# Fitting an antibody to an acidic helix and its neighboring strands

The site posed a mixed chemical problem. One part was a helix rich in glutamate, whose negative charges had to be matched or at least tolerated. Beside it lay a loop with small and nonpolar side chains, and beyond that the polar edge of some strands and a loop carrying both a lysine and a glutamate. A binder had to cover all of this at once, with greasy side chains in some places and polar or charged ones in others.

The target was a BlaI/MecI/CopY family transcriptional regulator from Lachnospiraceae, possibly a single domain of it. The binder was an antibody Fv, a heavy-chain and a light-chain variable domain. Every structure and every outcome below was computed, not measured, and any of them could be mistaken.

Target sequence: MNRKTLSPRQLQVMEILWEAKEGMTASAIVKSSPDLQINTVQASLRSLVAKKYVQVGDIVYSGTVLSRSYIPLVSREEYLEMSCRQLSRLSGPSLVFANFIQAEKNEALLDELEEMIQQRKKELKEGE

Starting design: VH: EVQLLESGGDLIQPGGSLRLSCAASGVFIFIYSMSWVRQAPGKGLEWVSIIDGKGKTEYADSVKGRFTISRDNSKNTLYLQMHSLRAEDTAVYYCARYLPGLGTDVWGKGTTVTVSS VL: DIVMTQSPSFLSASVGDRVTITCRASQGVHLYLAWYQQKPGKAPKLLIQAAISLLSGVPSRFSGSGSGTEFTLTISSLQPEDFATYYCQQVREYPLTFGQGTKVEIK

Computed backbone of the complex, before any changes:
């Protein structure tokens, strides 16, 4: 399914939801980060529900007030995969990979990536 | 698009060892949580094990200490190494992709393990 | 471990019937509940995520409801291809336990 990309604030809310062990109220999300405010979180959640990234869950107590809880409908891995494909279409994959390789300091990860590339090239030759 | 294909199921005696493989295509299993789920003949589904994108593993109590989940990212292949097999391990073993908090959206065709004297 | 209990274990129905399957969790799982369909000799197929969200390509006659400890899968008008075994699974915490299954048979 094609989903629109997220604003930085919307992604921040998703990161909190992906880290949570349970559904969260807007109030609980605000408490997770000092730079978040309730009105901003509520607006982000409305947008995330409309984009089908988040589902409204149970009505639960937040202190003495009944509040909606929210859970993600899109996994972190799904979002990352989709985002990488969109960037590759816009810029071509070379730019995305060049920036990653330039910044990556883990030699073992770079070795693993090299092996994946060689295996894929071998498969392409054999599939001809 | 995403396909998972298990192999390595066999007939084996109690106490034996067996390694299941799951070849993936259309997806890099490196970034996803990958799981084994089994189903004994005529029985329901039983979650067996998982390895997440960071390499952390979890096991059902019934297999803990006997089974090891692992992967080879360069071959895009998931493994289940089974030791000290028992009759109750007899099942079809499914390789699957697990989406945290959402469920298991891609399943292989299964490979049959039979543990019999 | 969170125990998942389905009822009924077996259900006999006719084409066109409304079918309801219940799944109960021994502990609250919020909306972390998935539903699967399995036909004989086939792998399970994910139908519903987050207790109520249909996957793409799943017919609209399927619906999910519930939260916390009690969940329902409903088929509004049973079709011939819906005769299968249905499983719920909690996906809140490891081990990711399944219900025992509900077999839906033709009457």

Residues were numbered sequentially along each chain, not by an antibody scheme. In the starting model, heavy-chain Tyr32 lay against target Glu77 and Glu81 and hydrogen-bonded to Glu81. Heavy-chain Leu99 rested on Glu78, and Leu102 covered Leu73, Val74 and Ser75. The light chain reached the strands and the Lys21/Glu22 loop through His30, Leu31, Tyr32, Ala50, Ile52 and Arg92. This design was the first incumbent. Each mutant was compared with the incumbent of its moment and replaced it only if it scored above it.

## 1. Heavy-chain Y32G / light-chain Y32H

This mutant changed a tyrosine in the first CDR loop of each chain, and it scored far below the incumbent. Heavy-chain Tyr32 had covered Glu77 and Glu81 on the target helix, with a hydrogen bond to Glu81. Light-chain Tyr32 had sat against Lys21, Glu22 and Ile71. The model could not place the mutant reliably, so no new contacts could be read. Both changes removed a large phenol side chain, which may be why the complex was lost, but the pair could not say which mattered more. The incumbent stayed.

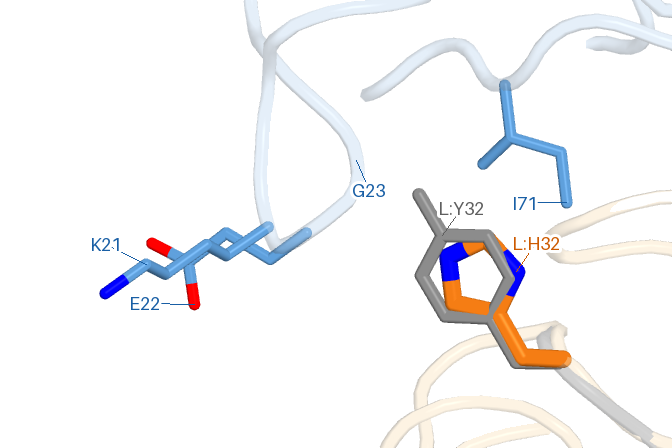
Light-chain Y32H laid onto the earlier design's pose, with the old side chain gray, the new one orange, and target residues Lys21, Glu22, Gly23 and Ile71 blue. The close-ups each come from a single predicted structure, whose polar contacts are dashed; the discussion ignores those that don't recur across predictions.

## 2. Light-chain S53N

With this change in the second light-chain CDR, the mutant scored level with the incumbent. Ser53 had only grazed target Gln55 and Leu73, whereas Asn53 settled against Leu73. A polar amide probably gains little from touching a leucine, which would fit the flat result. Ser53 was kept.

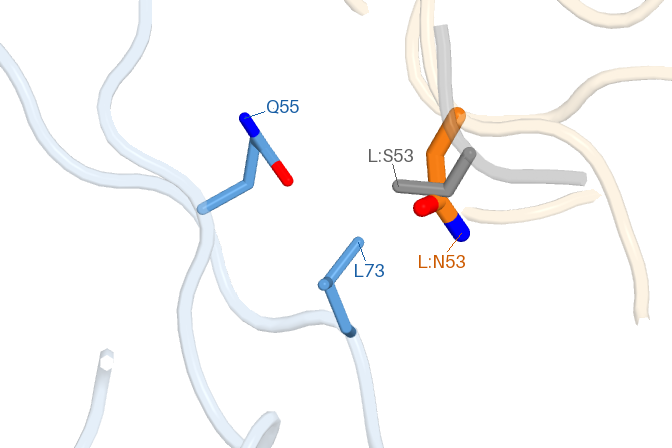
Light-chain S53N, with target residues Gln55 and Leu73.

## 3. Heavy-chain Y32H

Here the heavy-chain tyrosine was changed alone, and the calculation disfavored the mutant. Tyr32 had supplied both a broad contact with Glu77 and Glu81 and a hydrogen bond to Glu81. With His32 the model again gave no dependable placement. Histidine keeps an aromatic ring, but it is smaller and has no hydroxyl, so a ring alone was probably not enough here. The incumbent kept Tyr32.

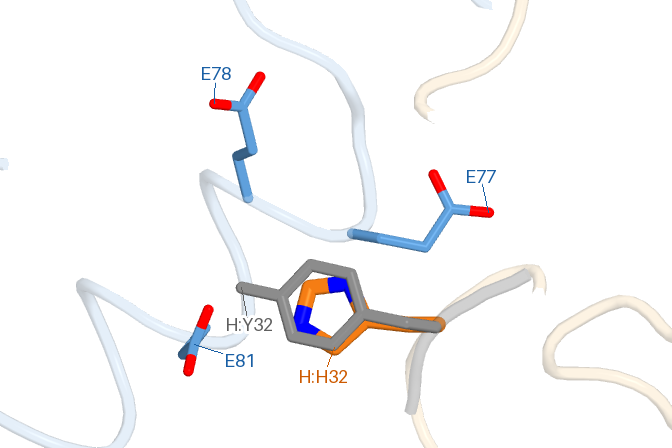
Heavy-chain Y32H, with target residues Glu77, Glu78 and Glu81.

## 4. Heavy-chain L99S

Changing this leucine in the third heavy-chain CDR put the mutant far below the incumbent. Leu99 had rested against target Glu78, and no trustworthy pose emerged with Ser99. Serine is smaller and polar, so the loss of nonpolar bulk is a plausible cause. Still, a single contact with Glu78 does not account for so large a drop. Leu99 was retained.

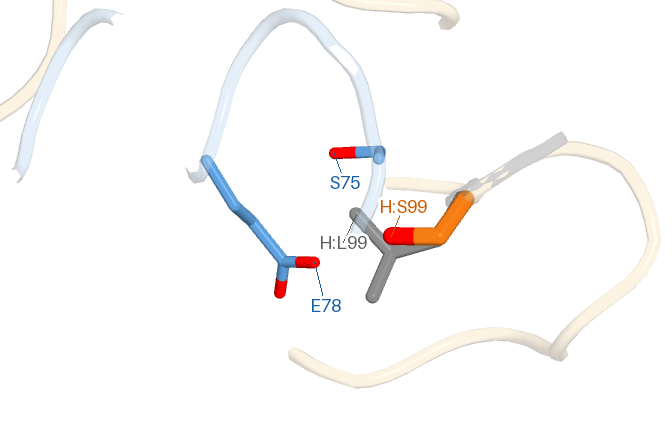
Heavy-chain L99S, with target residues Ser75 and Glu78.

## 5. Light-chain L31Q

This mutant, changed in the first light-chain CDR, scored above the incumbent. Leu31 had touched target Gly57 and Ile71. Gln31 kept the contact with Gly57 but gave up Ile71, and light-chain Ala50 lost its own contact with Ile71 as well. The contacts therefore shrank while the score rose, and they do not explain the gain. One possibility is that a polar side chain was better suited to a neighborhood that includes Gln55 and Asp58. L31Q was carried forward into the new incumbent.

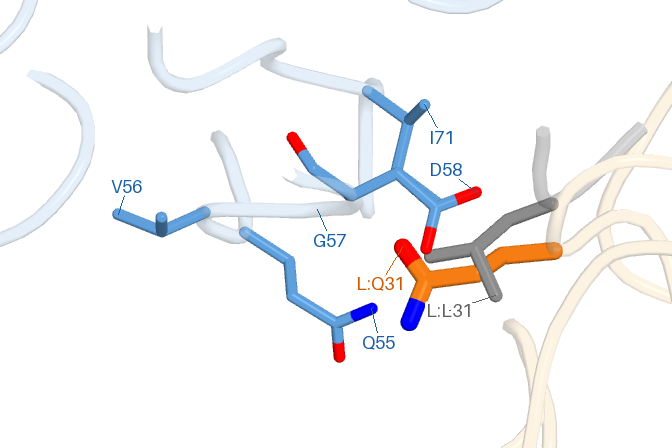
Light-chain L31Q, with target residues Gln55, Val56, Gly57, Asp58 and Ile71.

## 6. Heavy-chain R97K/P100E

These two changes in the third heavy-chain CDR left the mutant about even with the incumbent. Arg97 had just brushed target Glu81, and Lys97 made no lasting contact. Pro100 had lain against Glu77, while Glu100 only skimmed Ser75 and Glu77. Placing an acid near Glu77 might have been expected to cost something through charge repulsion, yet no net penalty appeared. The contacts do not show why, and one change could have masked the other. Neither was kept.

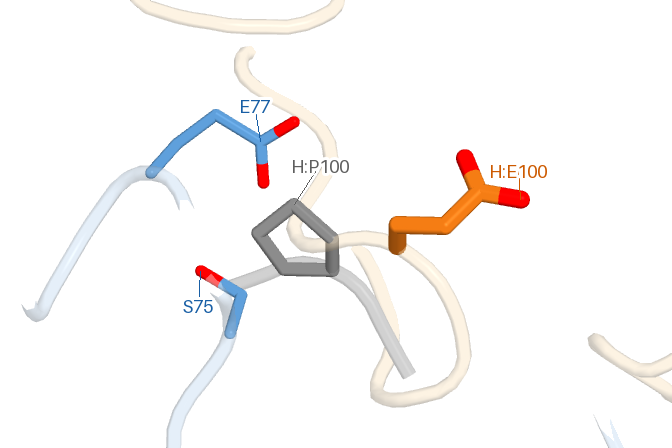
Heavy-chain P100E, with target residues Ser75 and Glu77.

## 7. Heavy-chain Y32T

The calculation disfavored this mutant, another single change at heavy-chain position 32. In the incumbent, Tyr32 covered target Glu77, Glu78 and Glu81 and hydrogen-bonded to Glu81; Thr32 reached only Glu77. Heavy-chain Ile31 also lost its contact with Glu77, and light-chain His30 came away from the side of Glu22.

Some polar contacts appeared in exchange: salt bridges from heavy-chain Arg97 to Glu81 and from light-chain Arg92 to Glu22, and a hydrogen bond from His30 to Asp58. They evidently did not compensate. Threonine has a hydroxyl but little bulk, so the site probably favored tyrosine's size and hydroxyl together. Tyr32 stayed in the incumbent.

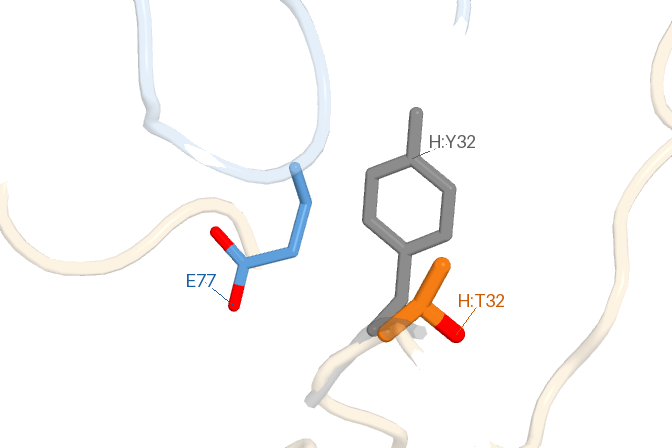
Heavy-chain Y32T, with the old binder laid onto the new pose and target residue Glu77.

## 8. Heavy-chain V27R / light-chain S56N

This mutant combined a change in the first heavy-chain CDR with one in the second light-chain CDR, and it scored above the incumbent. Val27 had grazed target Glu81, while Arg27 grazed Ser88. Light-chain Ser56 had touched nothing lasting, and Asn56 only brushed the target's Met1.

The larger shift was next door, where heavy-chain Phe28 now lay against Glu81, Cys84 and Arg85. That added aromatic contact may underlie the gain, though the pair does not show which change brought it about. Both V27R and S56N were carried forward.

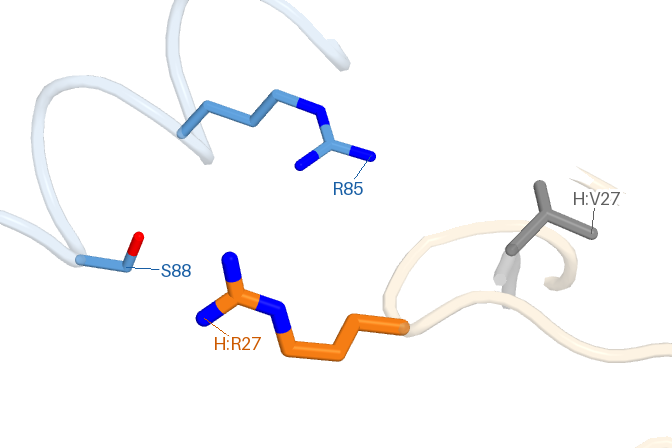
Heavy-chain V27R, with the old binder laid onto the new pose and target residues Arg85 and Ser88.

## 9. Heavy-chain F28T/L102W

With one change in the first heavy-chain CDR and another in the third, this mutant scored far below the incumbent. Phe28 had covered Glu81, Cys84 and Arg85 on the target helix, and Leu102 had covered Leu73, Val74 and Ser75. No reliable pose was found for the mutant. Threonine is too small to replace phenylalanine's contact, and tryptophan may be too bulky for leucine's place, but the two effects cannot be separated. Phe28 and Leu102 remained.

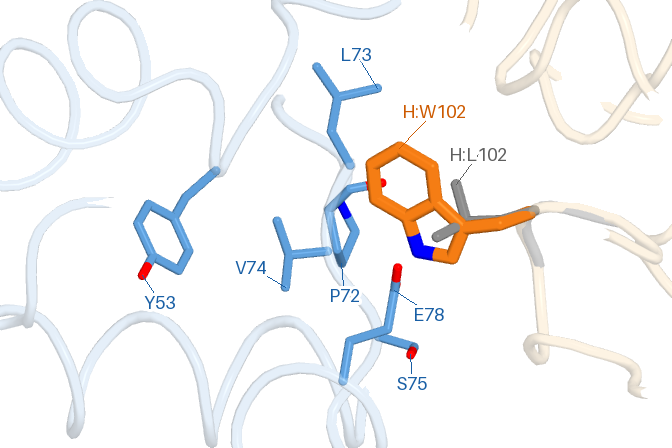
Heavy-chain L102W laid onto the earlier design's pose, with target residues Tyr53, Pro72, Leu73, Val74, Ser75 and Glu78.

## 10. Heavy-chain R27L

Changing only the recently introduced arginine, this mutant scored below the incumbent. Arg27 had done no more than graze target Ser88, and Leu27 made no lasting contact at all. Phe28 also lost its contacts with Glu81, Cys84 and Arg85. A charged, polar side chain at position 27 may therefore have helped mainly by favoring a pose in which Phe28 met the helix. Arg27 was kept.

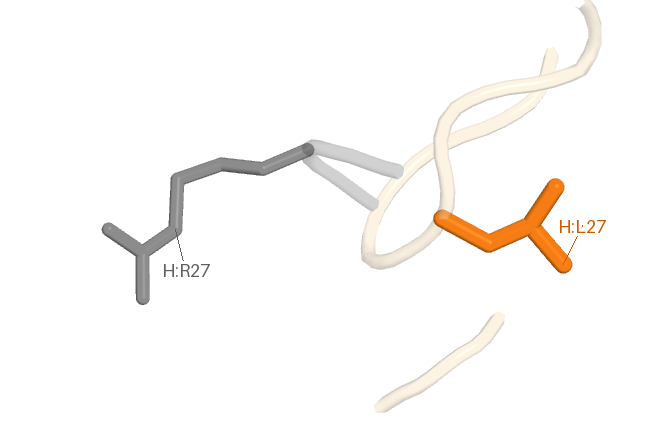
Heavy-chain R27L, with the old binder laid onto the new pose and no target residue close enough to be drawn.

## 11. Heavy-chain I31P / light-chain Y32D

This pair of changes, one in each chain's first CDR, scored far below the incumbent. Heavy-chain Ile31 had lain against target Glu77, Leu80 and Glu81, and light-chain Tyr32 against Glu22 and Ile71. The mutant could not be placed with confidence. Asp32 would bring a negative charge near Glu22, a likely source of repulsion, but the proline could equally have been at fault. Neither change was kept.

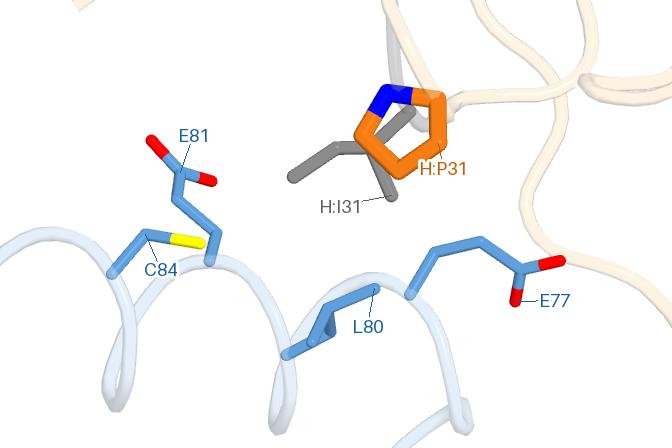
Heavy-chain I31P laid onto the earlier design's pose, with target residues Glu77, Leu80, Glu81 and Cys84.

## 12. Heavy-chain P100L

The calculation disfavored this single change in the third heavy-chain CDR. Pro100 had rested against target Glu77, whereas Leu100 merely skimmed Ser75 and Glu77. The weaker contact is a tempting explanation, but Glu100 had shown the same light touch earlier, alongside R97K, without a net loss. The contacts therefore leave the result partly unexplained. Pro100 stayed.

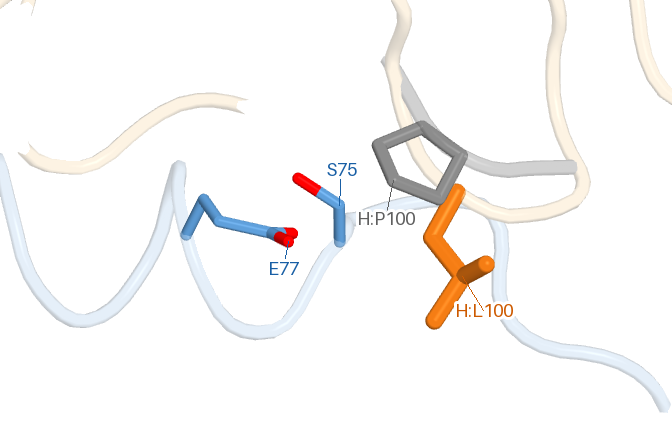
Heavy-chain P100L, with target residues Ser75 and Glu77.

## 13. Heavy-chain I31P / light-chain Y32W

Here the heavy-chain proline change returned with a different light-chain partner, and the mutant scored far below the incumbent. The contacts at stake were again those of Ile31 with Glu77, Leu80 and Glu81, and those of light-chain Tyr32 with Glu22 and Ile71. No dependable pose resulted. Tryptophan is large and aromatic, so a loss of bulk at light-chain position 32 cannot be the reason. I31P was common to both failed pairs and is a reasonable suspect, though it was never tested alone. The incumbent was unchanged.

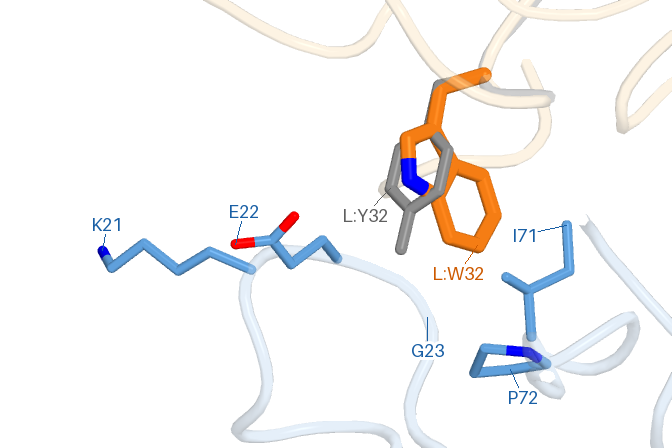
Light-chain Y32W laid onto the earlier design's pose, with target residues Lys21, Glu22, Gly23, Ile71 and Pro72.

## 14. Heavy-chain Y32K / light-chain H30R

This mutant placed a basic side chain in the first CDR of each chain, and it scored far below the incumbent. Heavy-chain Tyr32 had covered Glu77, Glu78 and Glu81 with a hydrogen bond to Glu81, and light-chain His30 had hydrogen-bonded to Glu22 while lying against it. Both positions faced target acids, yet no reliable pose was obtained. Opposite charge was evidently not sufficient, perhaps because lysine lacks tyrosine's aromatic surface. Tyr32 and His30 were retained.

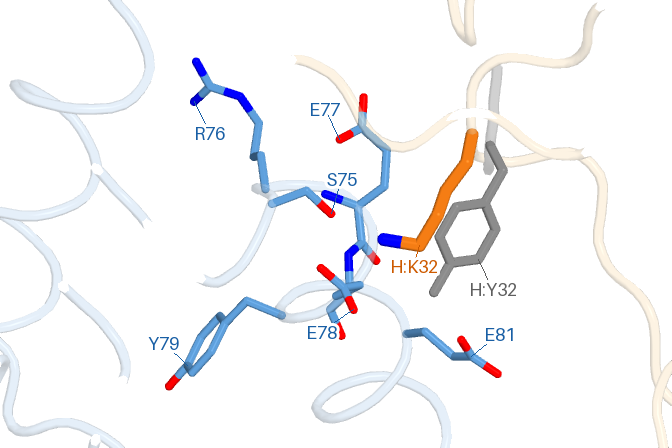
Heavy-chain Y32K laid onto the earlier design's pose, with target residues Ser75, Arg76, Glu77, Glu78, Tyr79 and Glu81.

## 15. Heavy-chain G101R / light-chain I52R

With an arginine added to the third heavy-chain CDR and another to the second light-chain CDR, this mutant scored above the incumbent. Gly101 had made no lasting contact. Arg101 hydrogen-bonded to the backbone of target Ala20 and Lys21 and lay along Lys21. Ile52 had touched Gln55; Arg52 kept that contact and added a hydrogen bond to the backbone of Val56.

Elsewhere, heavy-chain Arg27 gained a hydrogen bond to Ser88, and light-chain Ser53 settled against Leu73. Long side chains able to hydrogen-bond to exposed backbone probably suited these places, though the two changes were not tested apart. Both were carried forward.

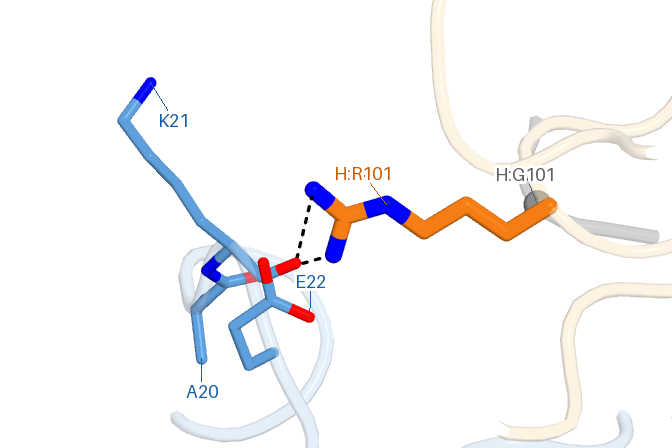
Heavy-chain G101R, with target residues Ala20, Lys21 and Glu22.

## The final design

The last incumbent was the overall best. It carried heavy-chain V27R and G101R and light-chain L31Q, I52R and S56N, and the calculation favored it by a large margin over the starting design.

Final design: VH: EVQLLESGGDLIQPGGSLRLSCAASGRFIFIYSMSWVRQAPGKGLEWVSIIDGKGKTEYADSVKGRFTISRDNSKNTLYLQMHSLRAEDTAVYYCARYLPRLGTDVWGKGTTVTVSS VL: DIVMTQSPSFLSASVGDRVTITCRASQGVHQYLAWYQQKPGKAPKLLIQAARSLLNGVPSRFSGSGSGTEFTLTISSLQPEDFATYYCQQVREYPLTFGQGTKVEIK

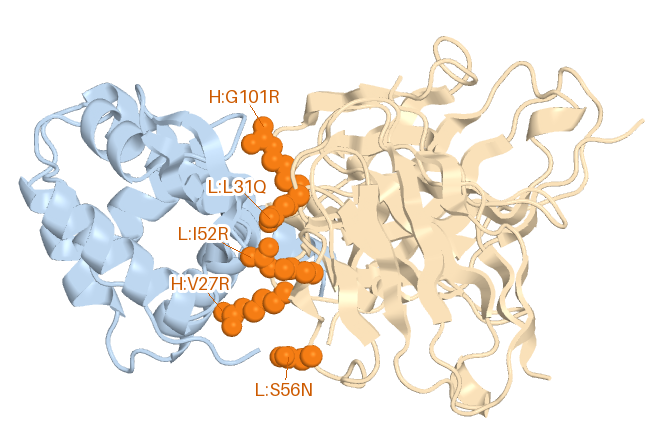
The whole final complex, with the target pale blue, the binder pale orange, and the side chains that differ from the start shown as orange spheres.

## What this target wants from a binder

For the acidic helix, the predictions favored tyrosine at heavy-chain position 32. Histidine and threonine each scored lower when tested alone, and glycine and lysine failed in pairs. Size, aromaticity and a hydroxyl together fit this pattern better than any one of them, and positive charge was no substitute.

Around that tyrosine, the predictions favored nonpolar side chains. Leu99 was clearly preferred to serine. Ile31, Phe28 and Leu102 belonged to the same surface, but they were changed only in pairs, so their individual weight is uncertain. Proline at 31 is best avoided on present evidence. At position 27, arginine was preferred to leucine. Pro100 was preferred to leucine, while glutamate there was tolerated alongside R97K.

On the strands and the Lys21/Glu22 loop, the predictions favored polar reach. Light-chain Gln31 was preferred to leucine, and in the final model it hydrogen-bonded to Gln55. Arginines at heavy-chain 101 and light-chain 52 reached target backbone, with credit shared between them. Light-chain position 53 accepted serine or asparagine equally.

Light-chain Tyr32 is best left alone for now: histidine, aspartate and tryptophan all appeared in failing pairs, though none was tested singly. The broader lesson the predictions favor is to keep the large and nonpolar contacts on the helix, and to add hydrogen-bonding side chains at the edges, where backbone is exposed.